# A minibinder against an Oscillospiraceae flavodoxin domain

The starting design is a 68-residue minibinder with three helices and a C-terminal tail, seated against a helix and neighbouring loops of a flavodoxin domain-containing protein from Oscillospiraceae. Every structure and binding outcome here comes from prediction rather than experiment.

Target: MTNIAVVYCSRYGSTKQYAQWLAEDLGADLYDVRRVYKEKLETYDTIVFGGGLYYGVIKGLSRLKRNYASIRESNLVVFAVGLTPPENKKLLDNVAQGNLSPAMRKKAGFFYLVGSTDYDKLGPFHKLFMKKYRGQEPAPLSRESLAPIEECVRSFEQEGPKEA

Starting design: SPGITKEEKEKIMASLLKDAEEYLKENPDATFLDLKKVVIEILRKRGKDKFIAYIKEAFDNSDFVDVM

Modelled complex:
Amino acid sequence: MTNIAVVYCSRYGSTKQYAQWLAEDLGADLYDVRRVYKEKLETYDTIVFGGGLYYGVIKGLSRLKRNYASIRESNLVVFAVGLTPPENKKLLDNVAQGNLSPAMRKKAGFFYLVGSTDYDKLGPFHKLFMKKYRGQEPAPLSRESLAPIEECVRSFEQEGPKEA
Amino acid sequence: SPGITKEEKEKIMASLLKDAEEYLKENPDATFLDLKKVVIEILRKRGKDKFIAYIKEAFDNSDFVDVM
């Protein structure tokens, strides 16, 4: 029985691709955060949420946080997708502190994935800004980068499997 | 944006992209938020406040970008 939900906020970008791969690898149900109700999320033992980083804010997470009382008994994993080098640990710590409530920080796993973007579809300021990253994003998104998230999720099943 | 023609939008955008490029060359560690702030401040200093909403939309449009 699958008791995992992967919830994402993305339309055409890296976050949706990561969420799709994660749902396939975990045998999880997949939801757009804008289209899923709290009553559905209440049925899951584990919720994995992913959103893109916009001005230090994980997009879409506020919708999940509004319903936190409904999911506070679920295991929670949050991942952010961004273009910041993963070596910037100070920024990533600030992202976790700014986006996760104290209750969530005590309980949730937090992860960061490097995204990519379709340069041809960017607006003009985005194109100009992203020029500095063009030499750093030659490769496709890495499905292997999901391994730490998947290990974290699977550890919940080993430590205390929910009764089916 | 009310009161702003297509020609005015094109002219202000071209001017600001040039300013933005110069800023980024001089400030290699600038974030996207830093760039937005600088561009808005340029508009204010030039007395072009009527373009602020239009330019903010150009920065905040996220339909095809899920990271910044």

All three binder helices gather around the target's Phe125, which meets Met13, Leu16, Leu17, Ala20, Phe32, Val39, Ile55, Ala58 and Phe59. The binder's Leu24 covers target Leu128 and Phe129, while its Phe32, Leu33, Lys36 and Asp60 engage target Tyr55. The tail runs past the target's Tyr54 toward Thr15 and Val81. Each mutant is built on, and compared with, the best design so far, which I call the current lead.

## The helices around target Tyr55 and Phe125

Phe32Pro/Leu33Lys ranks lower than the starting design. The binder's Phe32 spans target Tyr55, Phe125, His126 and Phe129, whereas proline reaches only Tyr55 and Phe129. Lys33 still lies against Tyr55, but the binder's Asp60 loses its hydrogen bond to that tyrosine. Removing a large ring probably leaves the hydrophobic surface underfilled, though the lysine may share the blame.

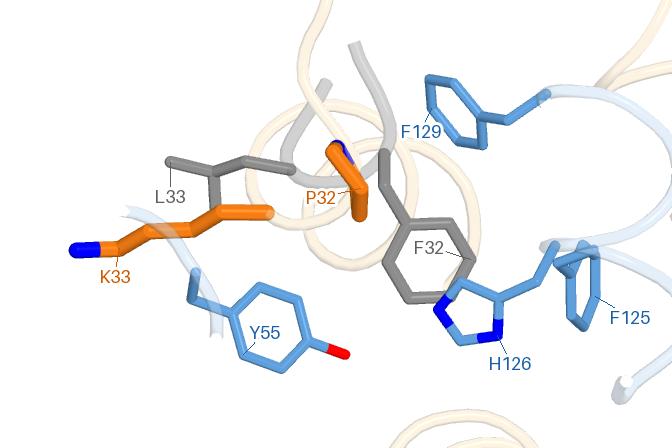
Phe32Pro/Leu33Lys near target Tyr55, Phe125, His126 and Phe129, with old side chains gray, new ones orange and target residues blue. Dashes in these pictures mark polar contacts in a single prediction; a bond that most other predictions lack is treated as absent in the text.

With Leu17Phe/Asp60Tyr, the modelled interaction gets weaker. The binder's Phe17 keeps target Pro124 but trades Phe125 for Leu128, and its neighbour Leu16 also comes off Phe125. Tyr60 only grazes target Tyr55, where the aspartate made a hydrogen bond. Both larger side chains seem to fit less well.

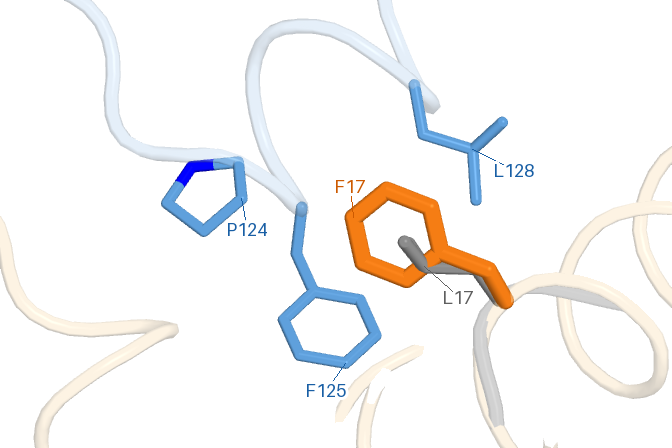
Leu17Phe near target Pro124, Phe125 and Leu128, with the old binder laid onto the new pose.

## The tail's tip and the helical face

For Val67Leu/Met68Leu, the predicted effect is positive. Binder Val67 rested on target Val81, and Met68 had no stable partner. Now Leu67 sits against target Tyr54 and His126, and Leu68 against Phe129 and Met130, while their backbones hydrogen-bond to the backbones of target Leu53 and Gly56, respectively. The leucines plausibly anchor a loose end, burying hydrophobic surface while satisfying main-chain polar groups. This becomes the current lead.

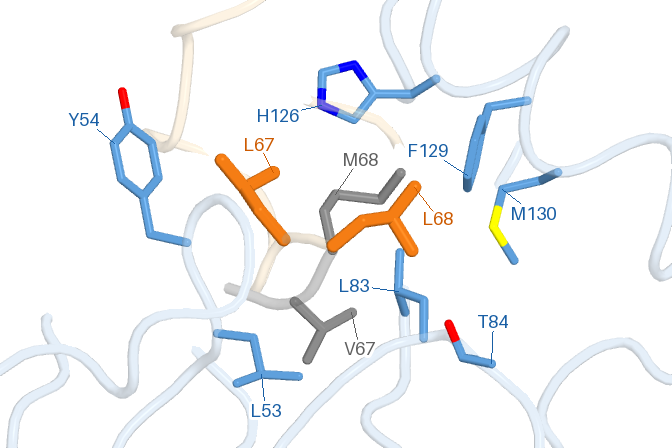
Val67Leu/Met68Leu among target Leu53, Tyr54, Leu83, Thr84, His126, Phe129 and Met130.

Ala20Ile/Val39Ile ranks far lower. Both original binder residues touch target Phe125, and with the isoleucines the complex cannot be placed reliably. There are no new contacts to interpret, but I suspect that extra bulk crowds the space that receives the ring.

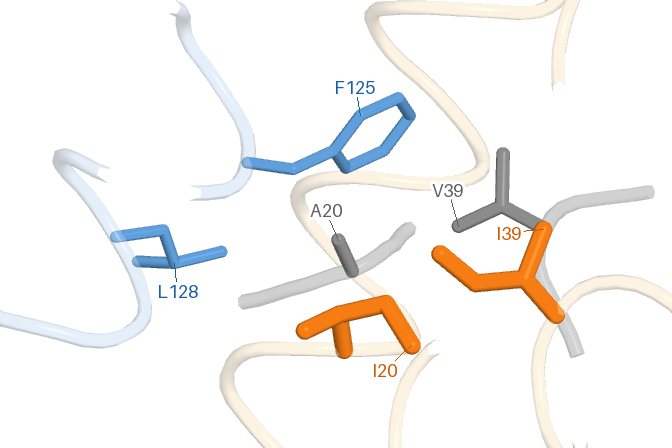
Ala20Ile/Val39Ile with target Phe125 and Leu128.

Ala58Pro/Phe59Leu/Asp66Lys is expected to be a much weaker binder. Binder positions 58 and 59 still touch target Phe125, although proline is likely to strain helix 3. Lys66 lies on target Tyr54, giving up the aspartate's hydrogen bond to Thr15 and contact with Val81, and binder Leu68 loses its backbone bond to target Gly56. These possible causes cannot be separated.

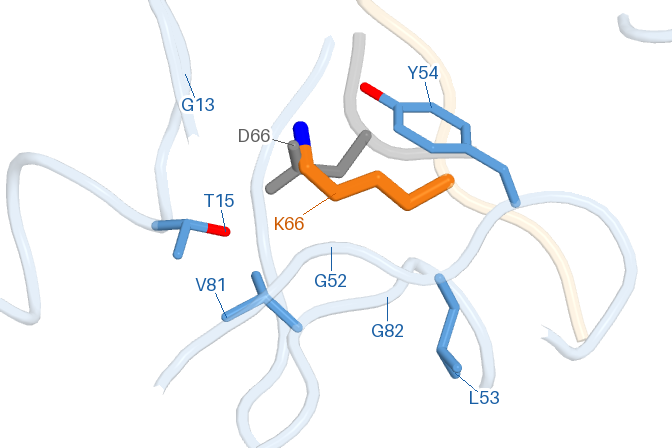
Asp66Lys near target Gly13, Thr15, Gly52, Leu53, Tyr54, Val81 and Gly82.

Lys36Glu/Leu68Trp makes the modelled interaction much weaker. Binder Lys36 lay against target Tyr55, but glutamate hardly reaches it, and binder Asp60 stops hydrogen-bonding to it. Trp68 gives up the leucine's hold on target Gly56, Phe129 and Met130 for glancing contacts around Leu53 and Val81. The indole may be too large for the leucine's site.

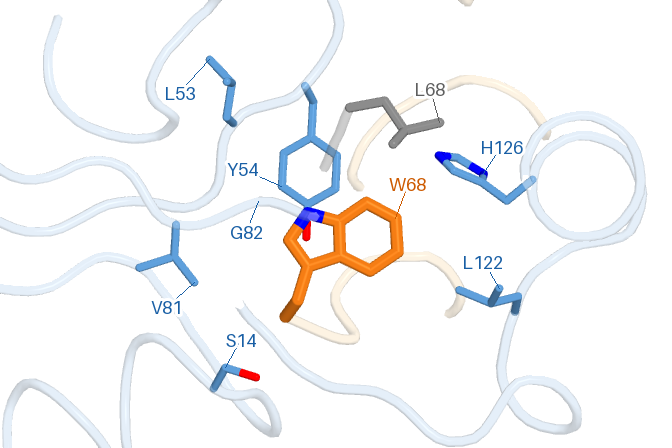
Leu68Trp near target Leu53, Tyr54, Val81, Gly82 and His126, with the old binder laid onto the new pose.

Ala30Met/Leu68Phe ranks about level with the current lead, which stays. Binder residue 30 is marginal to the interface either way. Phe68 preserves the leucine's contacts and adds target Leu83, to which binder Leu67 gains a backbone hydrogen bond. The site appears to accept a phenyl ring, though the additions bring no net gain.

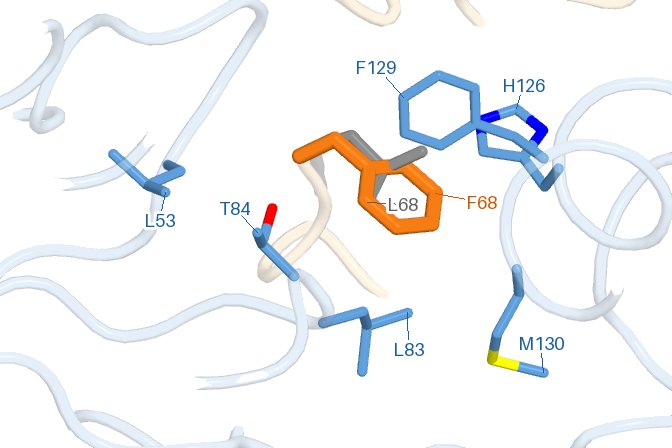
Leu68Phe among target Leu53, Leu83, Thr84, His126, Phe129 and Met130.

The predicted effect of Leu17Met/Asp29Pro/Phe32Tyr is negative. Binder Met17 keeps the leucine's partners and adds target Leu128, and residue 29 stays off the target. Tyr32 retains the phenylalanine's packing and hydrogen-bonds to the backbone of target His126. Binder Leu68 picks up target Leu53 but loses its bond to Gly56; otherwise the contacts do little to explain the drop.

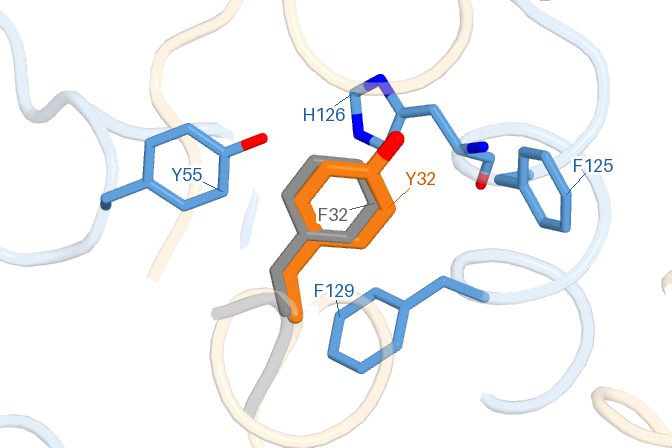
Phe32Tyr against target Tyr55, Phe125, His126 and Phe129.

Leu24Ala/Asp60Glu falls far lower in the ranking. Alanine is too short to cover target Leu128 and Phe129 as binder Leu24 did, probably leaving a hydrophobic patch exposed. The longer Glu60 hydrogen-bonds to target Tyr54 in place of Tyr55, and binder Leu68 again loses its link to target Gly56.

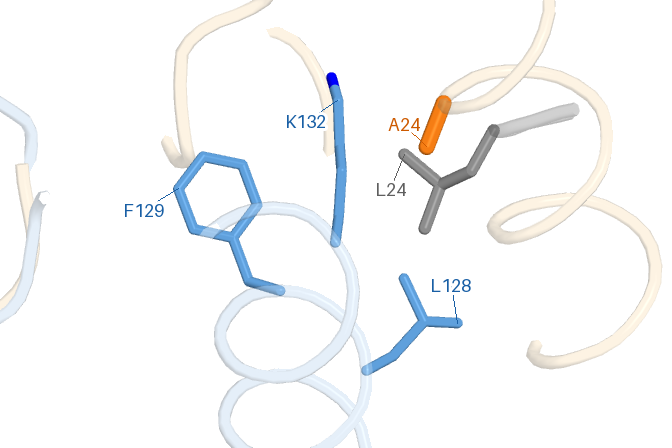
Leu24Ala beside target Leu128, Phe129 and Lys132.

With Leu16Ile/Phe32Val we get a much weaker modelled interaction. Binder Ile16 still meets target Phe125, but Val32 no longer does, even as binder Leu35 comes into contact with it. The missing ring is a likely cause, and both new residues are β-branched, which helices tend to disfavor.

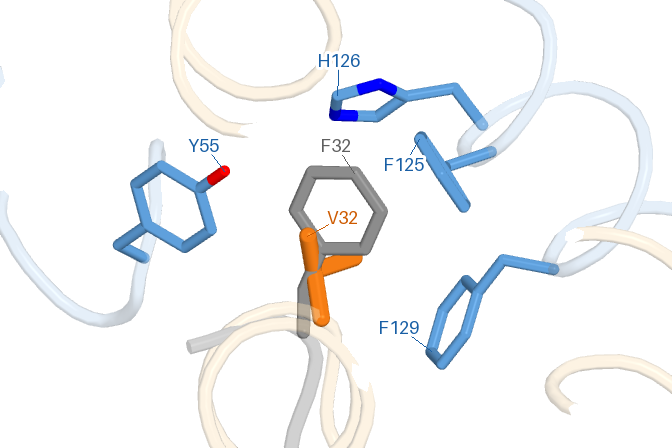
Phe32Val against target Tyr55, Phe125, His126 and Phe129.

Leu16Val/Leu24Arg/Leu35Gln is expected to be a far weaker binder. In the current lead these binder leucines line target Phe125, Leu128 and Phe129, with Leu35 only at the margin. The mutant yields no trustworthy binding geometry. Shortening one leucine and making the others polar presumably spoils this hydrophobic face, or the binder's own core.

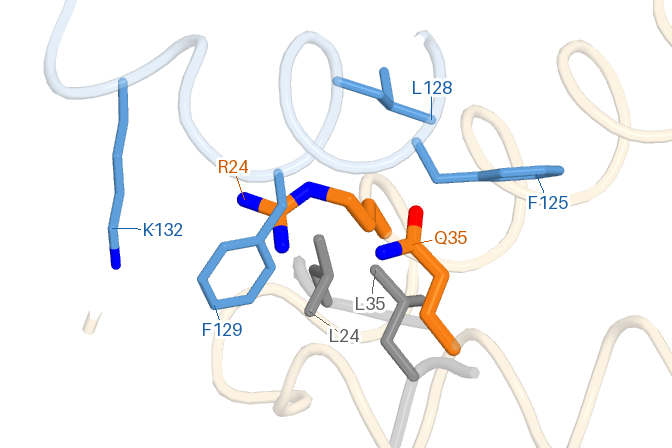
Leu24Arg/Leu35Gln with target Phe125, Leu128, Phe129 and Lys132.

## The tail and the target's loops

Asp34Glu/Leu67Val/Leu68Pro ranks lower. Binder residue 34 is away from the target before and after, but Val67 and Pro68 lose all the stable contacts of the leucines, including the backbone bonds to target Leu53 and Gly56. Proline has no amide hydrogen to donate and restricts the chain, which could help release the tail.

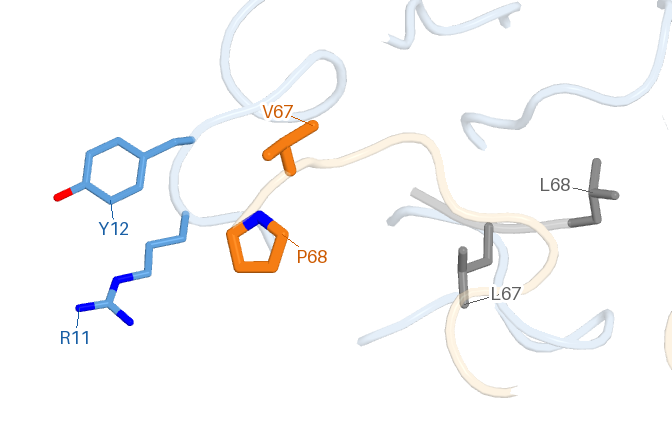
Leu67Val/Leu68Pro near target Arg11 and Tyr12, with the old binder laid onto the new pose.

For Leu17Glu/Leu68Asn, the predicted effect is negative. Binder Glu17 keeps target Pro124 but swaps Phe125 for Leu128. Asn68 leaves target Gly56, Phe129 and Met130 and settles by Leu91. Both edits put polar groups where leucine covered hydrophobic surface, a likely cost because such groups must shed water to be buried.

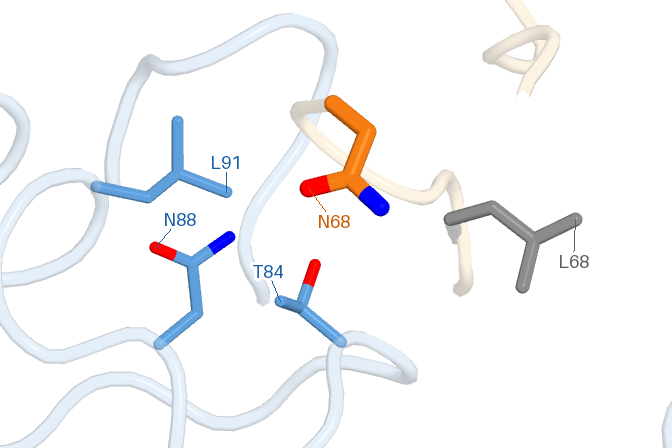
Leu68Asn near target Thr84, Asn88 and Leu91, with the old binder laid onto the new pose.

Phe64Glu/Asp66Gly makes the modelled interaction stronger. Binder residue 64 just brushes target Thr117 in either form. Gly66 gives up the aspartate's hydrogen bond to target Thr15 and its packing on Val81, while binder Leu67 gains contact with target Gly52, Val81 and Gly82. Glycine's flexibility may let the leucine seat more deeply, and glutamate may suit a lightly engaged position better than phenylalanine. Both edits are carried forward.

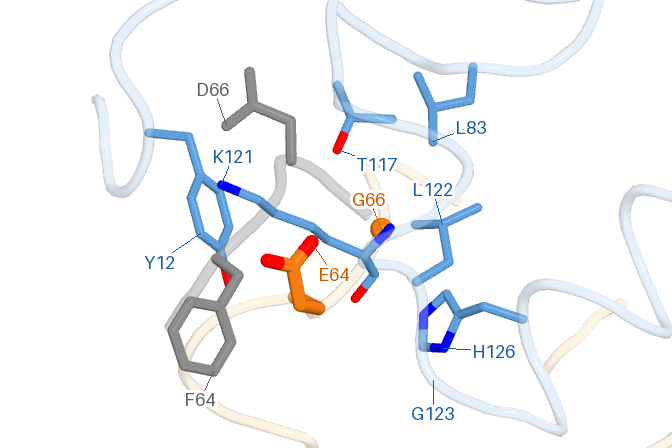
Phe64Glu/Asp66Gly near target Tyr12, Leu83, Thr117, Lys121 and His126, with the old binder laid onto the new pose.

## The helical face and its rim

Leu24Ala/Phe32Leu ranks far below the new lead. Binder Ala24 loses target Phe129 and scarcely reaches Leu128, while Leu32 falls short of Phe125. Binder Leu67 also lets go of target Gly82 and Leu83. New hydrogen bonds from the binder's backbone to target His126 and Lys132 apparently cannot replace the lost packing.

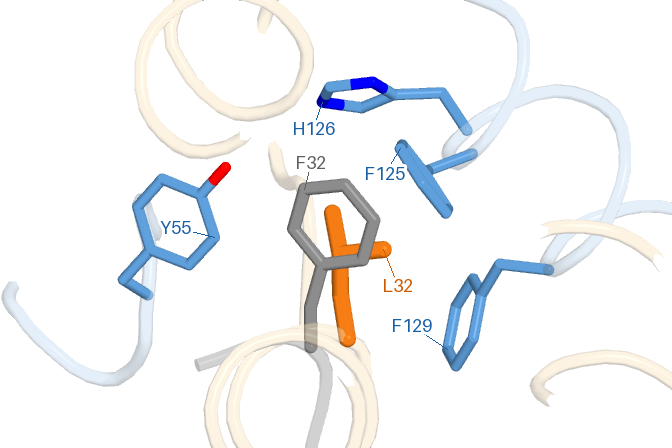
Phe32Leu against target Tyr55, Phe125, His126 and Phe129.

Ser15Glu/Pro28Tyr/Val65His is expected to be a stronger binder. Binder residue 15 remains off the interface. Tyr28 keeps the proline's backbone hydrogen bond to target Lys132, packs against that lysine and bonds to its main chain. His65 exchanges the valine's contact with target Tyr54 for Tyr12, Lys121 and a backbone hydrogen bond to Thr117. Binder Ser62 also gains target Leu122 and Gly123, although binder Glu21 loses its salt bridge to target Lys131. Polar aromatic side chains plausibly suit these partly exposed edges, but no edit is tested alone. All three enter the current lead.

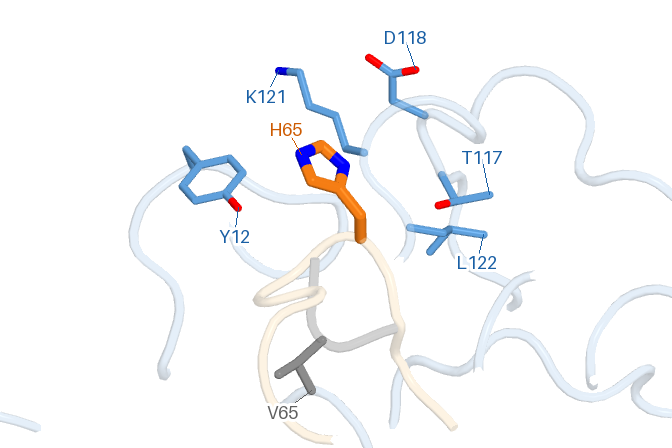
Val65His near target Tyr12, Thr117, Asp118, Lys121 and Leu122, with the old binder laid onto the new pose.

The predicted effect of Glu21Gly/Leu35Val is strongly negative. Binder Gly21 all but loses the glutamate's contact with target Leu128, though Val35 sits more firmly on Phe129 than the leucine did. Binder Tyr28 stops packing on target Lys132, and Ser62 leaves target Leu122 and Gly123. Glycine may destabilize helix 1, which could account for such scattered losses.

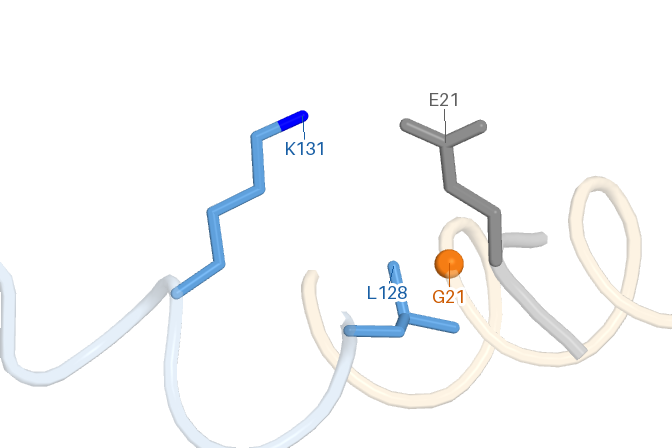
Glu21Gly beside target Leu128 and Lys131.

With Ala30Met/Leu68Asn, the modelled interaction becomes much weaker. The binder shifts, and the backbone of its residue 30 bonds to target Tyr133 instead of Lys132. In the current lead, binder Leu68 bonds to the backbone of target Leu53 and nestles among Leu83, His126, Phe129 and Met130; asparagine moves off to Thr15, Gly52 and Tyr54. Binder Asp63 also loses a salt bridge to target Arg11. Since Ala30Met was tolerated in an earlier mutant, asparagine is the likelier cause.

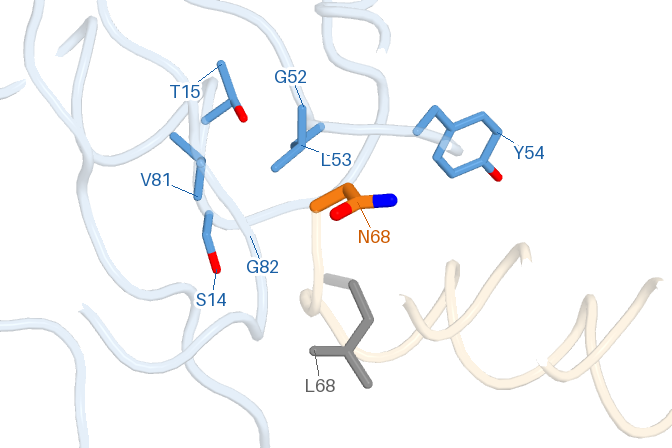
Leu68Asn near target Thr15, Gly52, Leu53, Tyr54 and Val81, with the old binder laid onto the new pose.

Met13Arg/Val39Ser ranks much lower. Binder Arg13 retains the methionine's contacts with target Pro124 and Phe125, but Ser39 loses the valine's contact with Phe125. The binder's hold also slackens at target Tyr55 and Lys132. A charge and a small hydroxyl group probably make poor walls for a pocket around an aromatic ring.

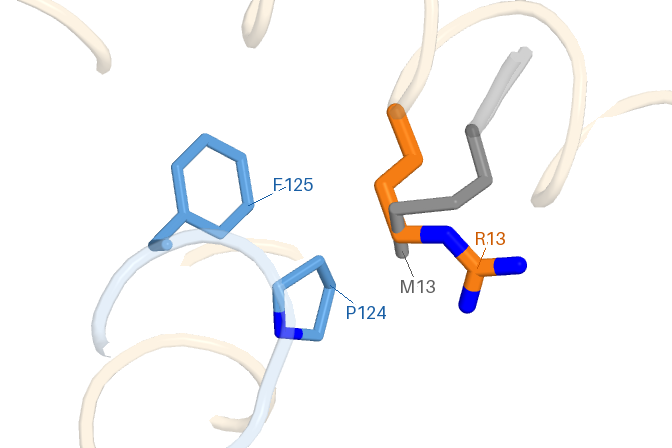
Met13Arg beside target Pro124 and Phe125.

## The interface as a whole

The best design carries Ser15Glu/Pro28Tyr/Phe64Glu/Val65His/Asp66Gly/Val67Leu/Met68Leu. It ranks far higher than the start, and its interface is predicted with confidence.

Final design: SPGITKEEKEKIMAELLKDAEEYLKENYDATFLDLKKVVIEILRKRGKDKFIAYIKEAFDNSDEHGLL

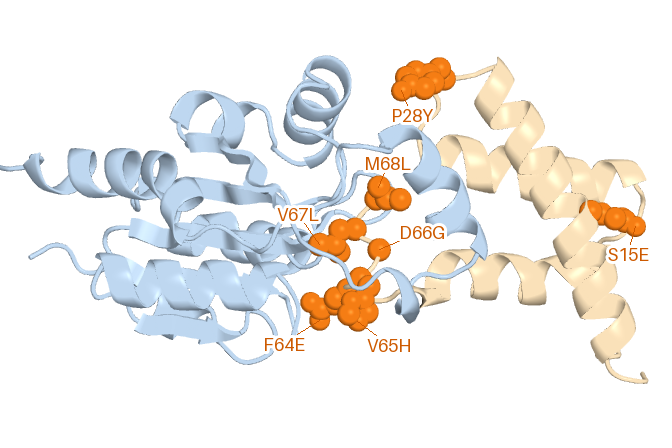
The final complex, with the target pale blue, the binder pale orange and side chains that differ from the start as orange spheres.

The predictions favor a closely fitted hydrophobic pocket for target Phe125, with binder Met13, Leu16, Leu17 and Phe59 alongside the smaller Ala20, Val39 and Ala58. They favor Phe32 bridging target Tyr55, Phe125, His126 and Phe129, Leu24 covering target Leu128 and Phe129, and Lys36 and Asp60 at target Tyr55.

In the binder's tail, they favor a flexible Gly66 followed by hydrophobic anchors, Leu67 and either leucine or phenylalanine at 68. In the final model, the terminal leucines pair their backbones with target Leu83 and Leu53. The edges suit side chains that can both pack and hydrogen-bond: Tyr28 at target Lys132, His65 between target Tyr12 and Lys121, and Asp63 and Glu64 against the target's Ser10–Gly13 loop, where Glu64 now bonds to Ser10 and to backbone amides.

Because the edits came in groups, individual preferences remain inferences. Still, the predictions argue against shrinking binder residues 24 or 32, crowding or adding polarity to the pocket for target Phe125, introducing proline or glycine into the binder's helices, and ending its tail with asparagine, proline or tryptophan.